The target is the terminase small subunit from Mycobacteriales, and the binder is a 63-residue minibinder.

Target sequence: MPRGLGTEGQKLWKGIVGEFDLGAEPHKVRILSDACATADVIKRLDDAARKAPLTVKGSMGQEVINPLIAQAQTARGQLAQLLGRLNFAGQDDD
Starting binder sequence: NPPKLSIEEHPAEFAKVITKILLSFAADNAKGDPEFAKIVFSDAIPTIEETIGYIVENVKRRQ

Predicted starting complex, target first:
């Protein structure tokens, strides 16, 4: 298990390697490590967002989403892509 | 001690495990606060759907 993972990163790592054999494929181990780190980033962003309003005023007086929440949503998209890449069977990256 | 599964040979089980873990993250973040629970679970659902979409796409590409 990679060093420096927080609670969510460790939960993801243990949940995947406890059920699935990544084999001797270093790229899948790296993808999972990145996914675990991303889960920890999402947790930190969510914790910060809890202390802030969900929306802020835009330049036209309209409500726009808080940047912390927007960044967490972006990181969730990145997490989904990384998890999907674990399902590739021996893909040769270009 | 059951044998570990191959992810590419067991995509449905992989999707199930991922769904469980992502819901667990939302549950931990909710911390029993109903207003915050609605927010974190609403964020978890699209992430789970997107992940399952990638898994389904990968399975189709192998056929």
């Amino acid at each position: 298990m990679p060093r420096g993972l927080g609670t969510e990163g460790q939960k993801l790592w243990k949940g995947i390697v406890g059920e699935f054999d990544l084999g001797a494929e270093p790229h899948k181990v790296r993808i999972l490590s990145d996914a675990c780190a991303t889960a920890d980033v999402i947790k930190r962003l969510d914790d910060a967002a809890r202390k802030a309003p969900l929306t802020v005023k835009g330049s036209m007086g309209q409500e726009v989403i808080n940047p912390l929440i927007a960044q967490a949503q972006t990181a969730r998209g990145q997490l989904a892509q990384l998890l999907g890449r674990l399902n590739f069977a021996g893909q040769d990256d270009d | 001690n059951p044998p570990k599964l191959s992810i590419e040979e067991h995509p449905a089980e992989f999707a199930k495990v991922i769904t469980k873990i992502l819901l667990s993250f939302a549950a931990d973040n909710a911390k029993g606060d109903p207003e915050f629970a609605k927010i974190v679970f609403s964020d978890a659902i699209p992430t789970i759907e997107e992940t399952i979409g990638y898994i389904v796409e990968n399975v189709k590409r192998r056929q």

Every structure and every verdict on binding below was computed from predicted models; nothing was measured in the laboratory.

The first round made two substitutions in the starting design, which served as the template, the best design so far: F25L and F36Y. Computed binding was about level, so the template stayed as it was. F25, in the binder's first helix, had packed on the target's E8, K11, L12 and A39; the smaller leucine kept only E8 and K11. F36, in the second helix, had rested on the target's R50, and tyrosine added D46. A loss at one site and a gain at the other may have offset each other, but the round cannot separate them.

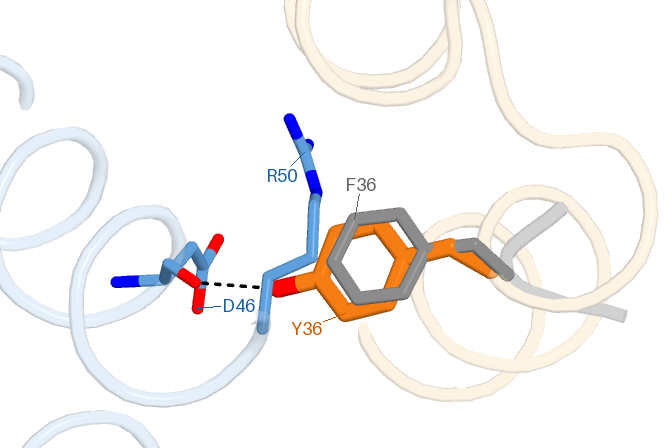
Close-up of F36Y, with the old side chain in gray, the new one in orange and the target's D46 and R50 in blue. Here and below, any dashes link polar atoms that lie close in one sampled model; the discussion ignores those that don't recur across predictions.

The next round combined I7Y, F14L and R62H. Predicted affinity fell steeply, and the template was kept. Y7, in a loop, gained hydrogen bonds to the target's K28 and to the backbone of L86, but the bond from its own backbone to N87 was gone. F14, in helix 1, had packed on I16, F20, L83, L86 and N87; leucine held only F20. At the end of helix 2, R62 had bonded to the backbone of N87, while H62 reached F88 and Q91 instead. Leucine is smaller than phenylalanine and probably filled the pocket less well, though three changes share this result.

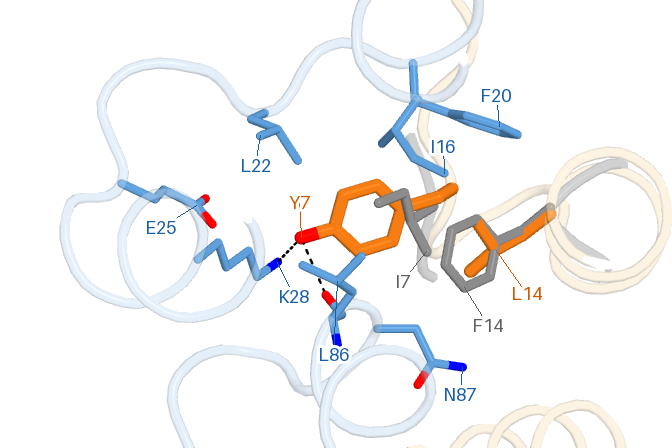
Close-up of I7Y and F14L beside the target's F20, K28, L86 and N87.

H10V came alone. By the model, the variant was far less likely to bind, and the template did not change. H10 sits in a loop and made only slight contact with the target's F20. With valine there, the prediction did not settle on a trustworthy placement of the binder, so there are no new contacts to compare. The old ones were too few to explain so large a drop, and the cause stays open.

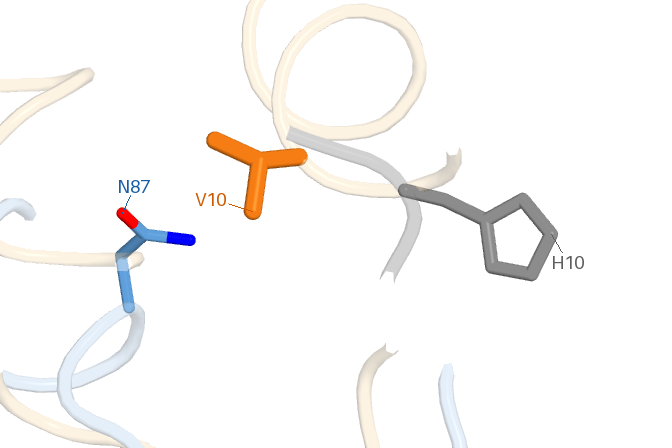
Close-up of H10V, with the variant laid onto the earlier design's pose, near the target's N87.

Then came E8A and K31F, both in loops. The model saw no real difference, and the template stood. E8 had formed a salt bridge with the target's K28 and packed on A89; alanine, small and uncharged, only grazed N87. K31 had brushed R50, and phenylalanine found no lasting contact. The loss of a salt bridge without a visible penalty suggests that this one contributed little, unless the other substitution made up for it.

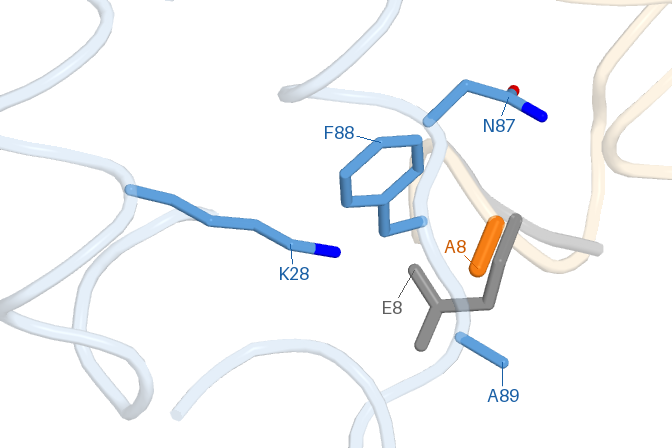
Close-up of E8A beside the target's K28, N87, F88 and A89.

T47I and R62I, both in helix 2, were tried together. The pair was computed to be unfavorable, and neither was carried forward. I47 packed on the target's R76 just as T47 had. I62, however, touched nothing steadily, whereas R62 had bonded to the backbone of N87. Isoleucine's side chain cannot form hydrogen bonds, which accounts for that lost contact. The backbone bond from I7 to N87 also disappeared, so the damage was not confined to the altered positions, and the round does not assign blame to either one.

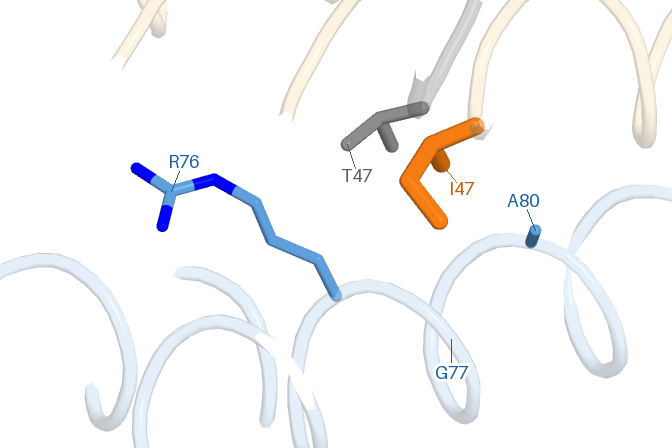
Close-up of T47I beside the target's R76, G77 and A80.

In the next round I18V, in helix 1, was paired with E50Q, in helix 2. Computed binding went up, and the template now carried V18 and Q50. The direct contacts hardly advertise a gain: V18 kept L83 but gave up I16, and Q50 packed on A80 as E50 had. Elsewhere, the binder's L22 now packed on L79 and D28 on E8, while N29 exchanged a hydrogen bond to K43 for packing against it. Glutamine removes a negative charge that had no listed partner, which may have helped, but the contacts do not settle the matter.

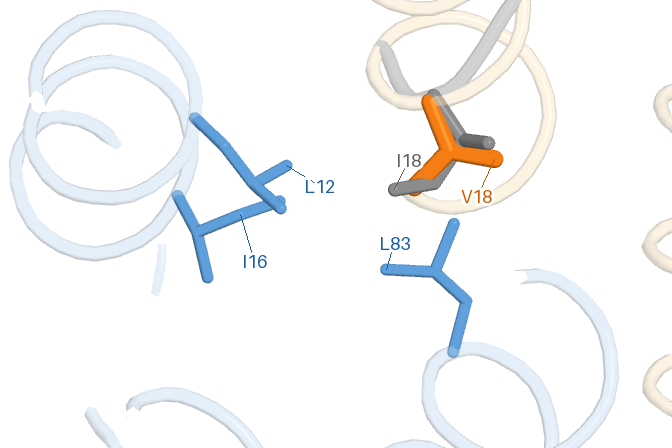
Close-up of I18V beside the target's L12, I16 and L83.

Q50R and R62K followed. The two together were expected to hurt, and the template held. The new arginine at binder position 50 still packed on the target's A80. K62 merely skimmed N87 and A89, without the bond R62 had made to the backbone of N87. Lysine keeps the positive charge, so charge alone does not seem to be what R62 supplied. Contacts from I7 and I55 to N87, and from V18 to L83, were also lost, and the two substitutions cannot be told apart.

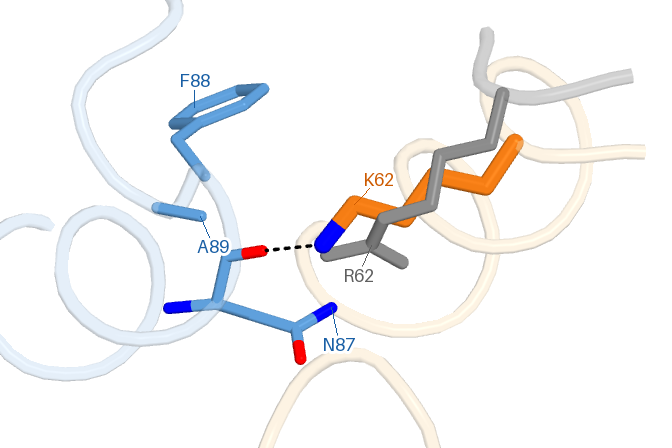
Close-up of R62K beside the target's N87, F88 and A89.

N29Y and R62D were next. Predicted affinity dropped by a large margin, leaving the template in place. N29, near the end of helix 1, had packed on the target's K43 and D46, bonded to D46 through its side chain and to R50 through its backbone. Y29 kept the packing and the backbone bond but not the link to D46. D62 made no steady contact at all. Farther away, I7 lost its backbone bond to N87 and F14 its packing on L83. Two polar links went at once, which fits the fall without showing which mattered more.

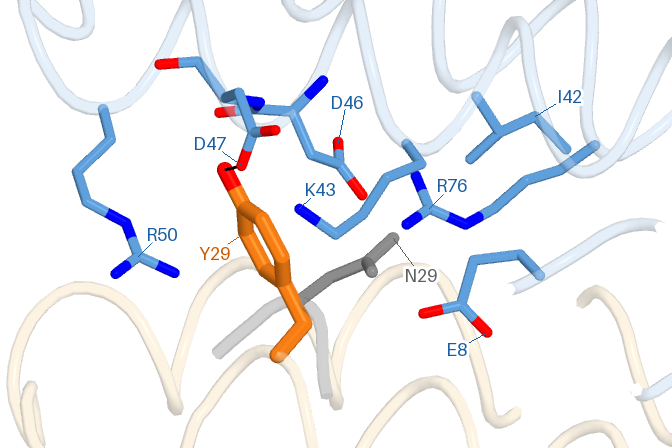
Close-up of N29Y beside the target's K43, D46 and R50.

L5Y, in a loop, was combined with S24E, in helix 1. The model rated the result about even with the template, which was not replaced. Y5 kept everything L5 had: the paired backbone bonds with the target's E19 and D21, and packing on F20. S24 had bonded to K11, and E24 made no steady contact. An aromatic ring can plausibly stand in for leucine against F20, itself aromatic, and the lost bond to K11 carried no visible cost in this pairing.

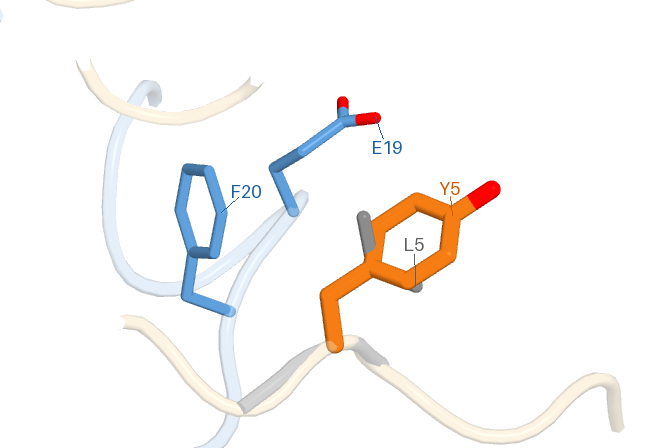
Close-up of L5Y beside the target's E19 and F20.

T47K and Y54G, both in helix 2, made up the following round. Computed binding barely moved, and the template was retained. K47 bonded to the backbone of the target's Q73 and packed on R76 and G77, where T47 had touched only R76. Y54 had packed on A80, Q81 and G84; glycine, with no side chain to offer, just grazed G84. The longer lysine may have repaid what glycine gave up, but only separate tests could show that.

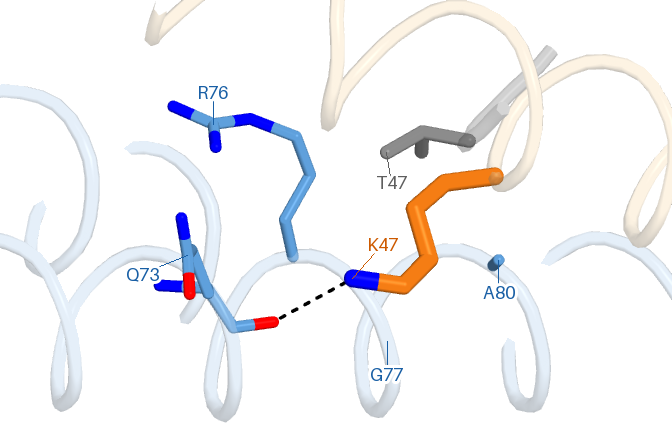
Close-up of T47K beside the target's Q73, R76, G77 and A80.

F25W and D28S altered two neighboring sites in helix 1. By the model, this pair was much less likely to bind, and the template was unchanged. W25 stayed well buried, packing on the target's E8, L12, A39 and L79 and bonding to E8, though it left K11. D28 had formed a salt bridge with K11 despite sitting close to the like-charged E8; S28 made no steady contact. Serine has no charge with which to replace that salt bridge, a likely part of the loss. L22 also came away from L79 and L83, so tryptophan's bulk cannot be cleared.

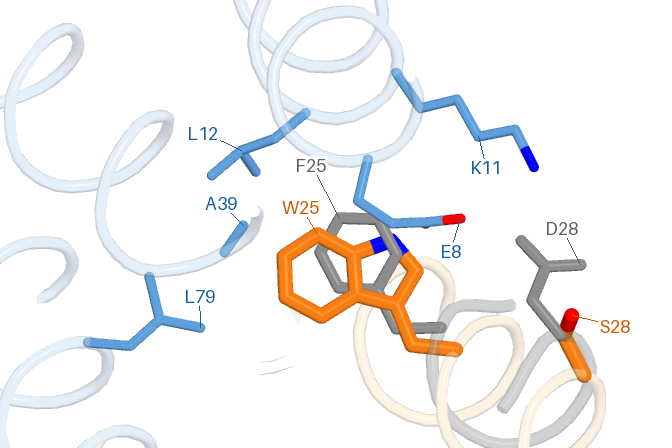
Close-up of F25W and D28S beside the target's E8, K11, L12, A39 and L79.

V40F was tested by itself. Predicted affinity stayed about where it was, so V40 remained in the template. This helix 2 residue had lightly touched the target's D46 and R76; phenylalanine packed on D46. Greasy surface set against a charged aspartate probably gains little. Small shifts elsewhere, including the loss of L22's packing on L79, may also have cancelled any benefit.

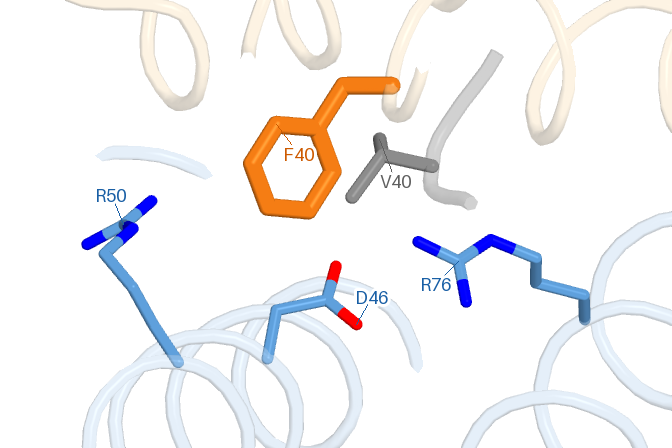
Close-up of V40F beside the target's D46, R50 and R76.

L5A, F14T and D43E arrived together. The set was computed to be strongly unfavorable, and none of it was kept. A5 lost the paired backbone bonds with E19 and D21 and only grazed that stretch. T14 held F20 alone out of F14's five partners. In helix 2, E43 kept the salt bridge to the target's R76 but came near the like-charged D46. Two large hydrophobic side chains had been cut down at once, which probably emptied space around F20, though the share of each substitution is unknown.

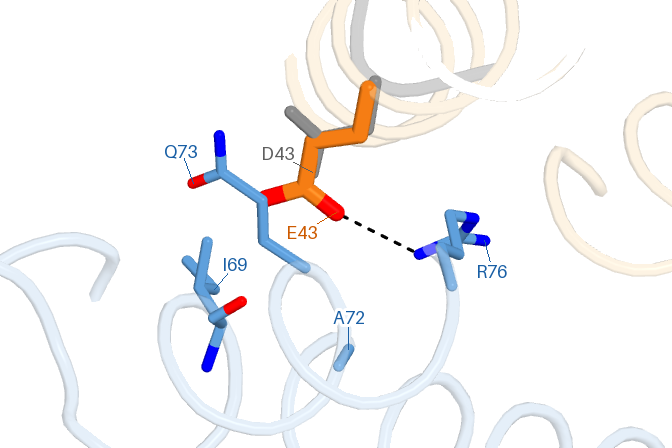
Close-up of D43E beside the target's I69, A72, Q73 and R76.

F14Y was a single substitution. It was computed to be favorable, and Y14 entered the template. The tyrosine packed on the same I16, F20, L83, L86 and N87 as phenylalanine had, and its side chain added a hydrogen bond to the backbone of L83. Keeping the aromatic ring while adding a polar group is the likely reason. Because nothing else was altered, the predicted gain belongs to this substitution.

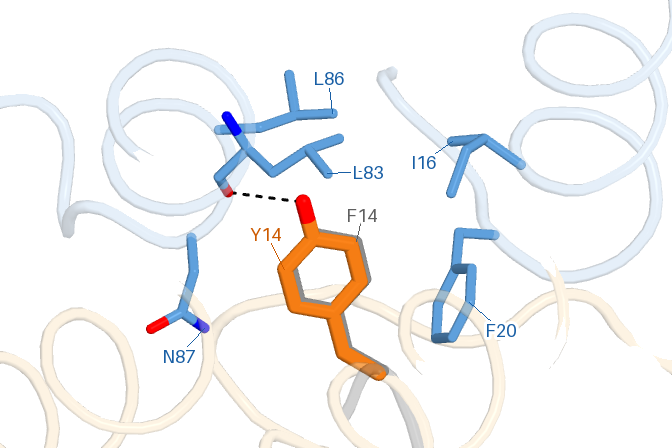
Close-up of F14Y beside the target's I16, F20, L83, L86 and N87.

L22V, in helix 1, was joined by Y54F, in helix 2. Computed binding went down, and the template kept L22 and Y54. L22 had packed on the target's L79 and L83; V22 barely reached L83. F54 held the same A80, Q81 and G84 as tyrosine. Valine is shorter than leucine, so the weaker contact at position 22 is the more visible loss, although the pairing leaves some doubt.

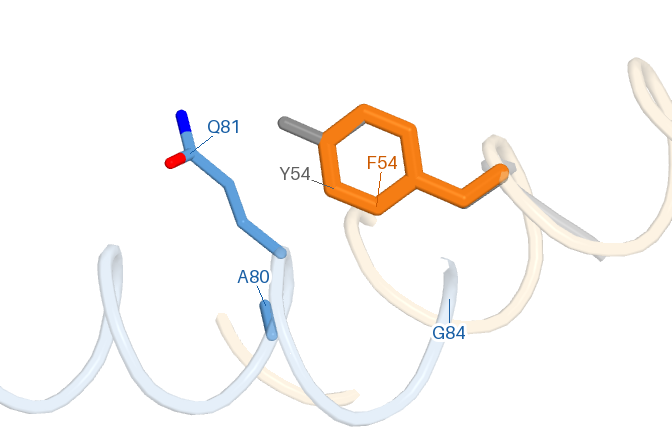
Close-up of Y54F beside the target's A80, Q81 and G84.

E8S, K31G and P46K formed another set of three. The combination was expected to help, and all three joined the template. E8 had bridged to the target's K28 while lying close to the like-charged E25; S8 simply packed on A89. K31 had packed on R50 and sat near K43, both positive like itself, and G31 only brushed R50. K46, in helix 2, grazed Q73 much as P46 had. Relief from like charges may have contributed, but E8A with K31F had earlier brought no gain, so the reason remains tentative.

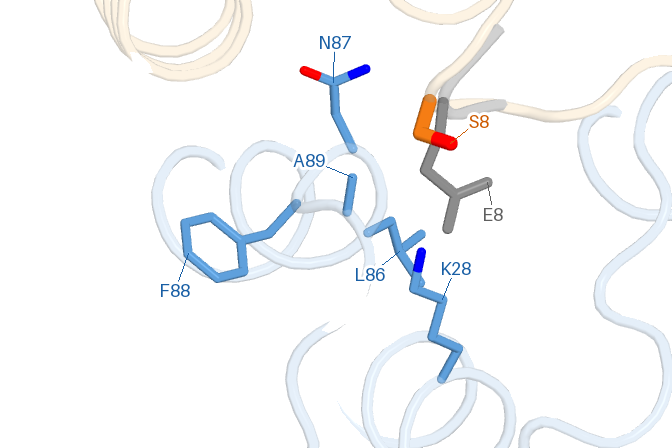
Close-up of E8S beside the target's K28, L86, N87, F88 and A89.

That template was the best design overall, and by the model it was far more likely to bind than the starting one. It differed by E8S, F14Y, I18V, K31G, P46K and E50Q.

Final binder sequence: NPPKLSISEHPAEYAKVVTKILLSFAADNAGGDPEFAKIVFSDAIKTIEQTIGYIVENVKRRQ

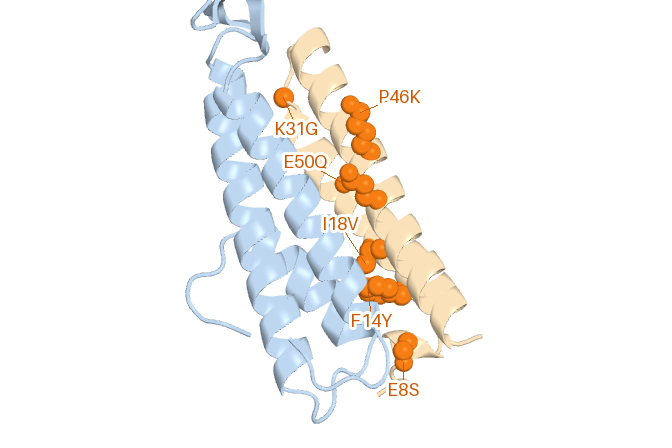
The whole final complex, with the target in pale blue, the binder in pale orange and the side chains that differ from the start as orange spheres.

For this target, the predictions favor a large aromatic side chain at binder position 14, set among F20, L83 and N87. Tyrosine is the best supported choice, having been tested alone; leucine and threonine appeared only in sets that fell far. Around it, they favor modest hydrophobic residues: valine at 18, and leucine at 22 to reach L79 and L83. Leucine or tyrosine at 5 suits F20, while alanine came with a large drop. Phenylalanine at 25 remains the safe choice, since leucine brought no gain and tryptophan fell in mixed company.

Polar positions need more specific partners. Aspartate at 28 faces K11, and asparagine at 29 reaches D46; replacing either coincided with a large loss. Arginine at 62 is worth keeping, because histidine, isoleucine, lysine and aspartate all sat in losing sets, though never alone. H10 should also stay, for reasons the contacts do not reveal. Positions 8 and 31 tolerated losing their charge, and glutamine at 50 looks preferable to arginine. Above all, the predictions advise against shrinking the side chains that meet F20, L79 and L83, and against giving up the polar contacts with K11 and D46 without a replacement.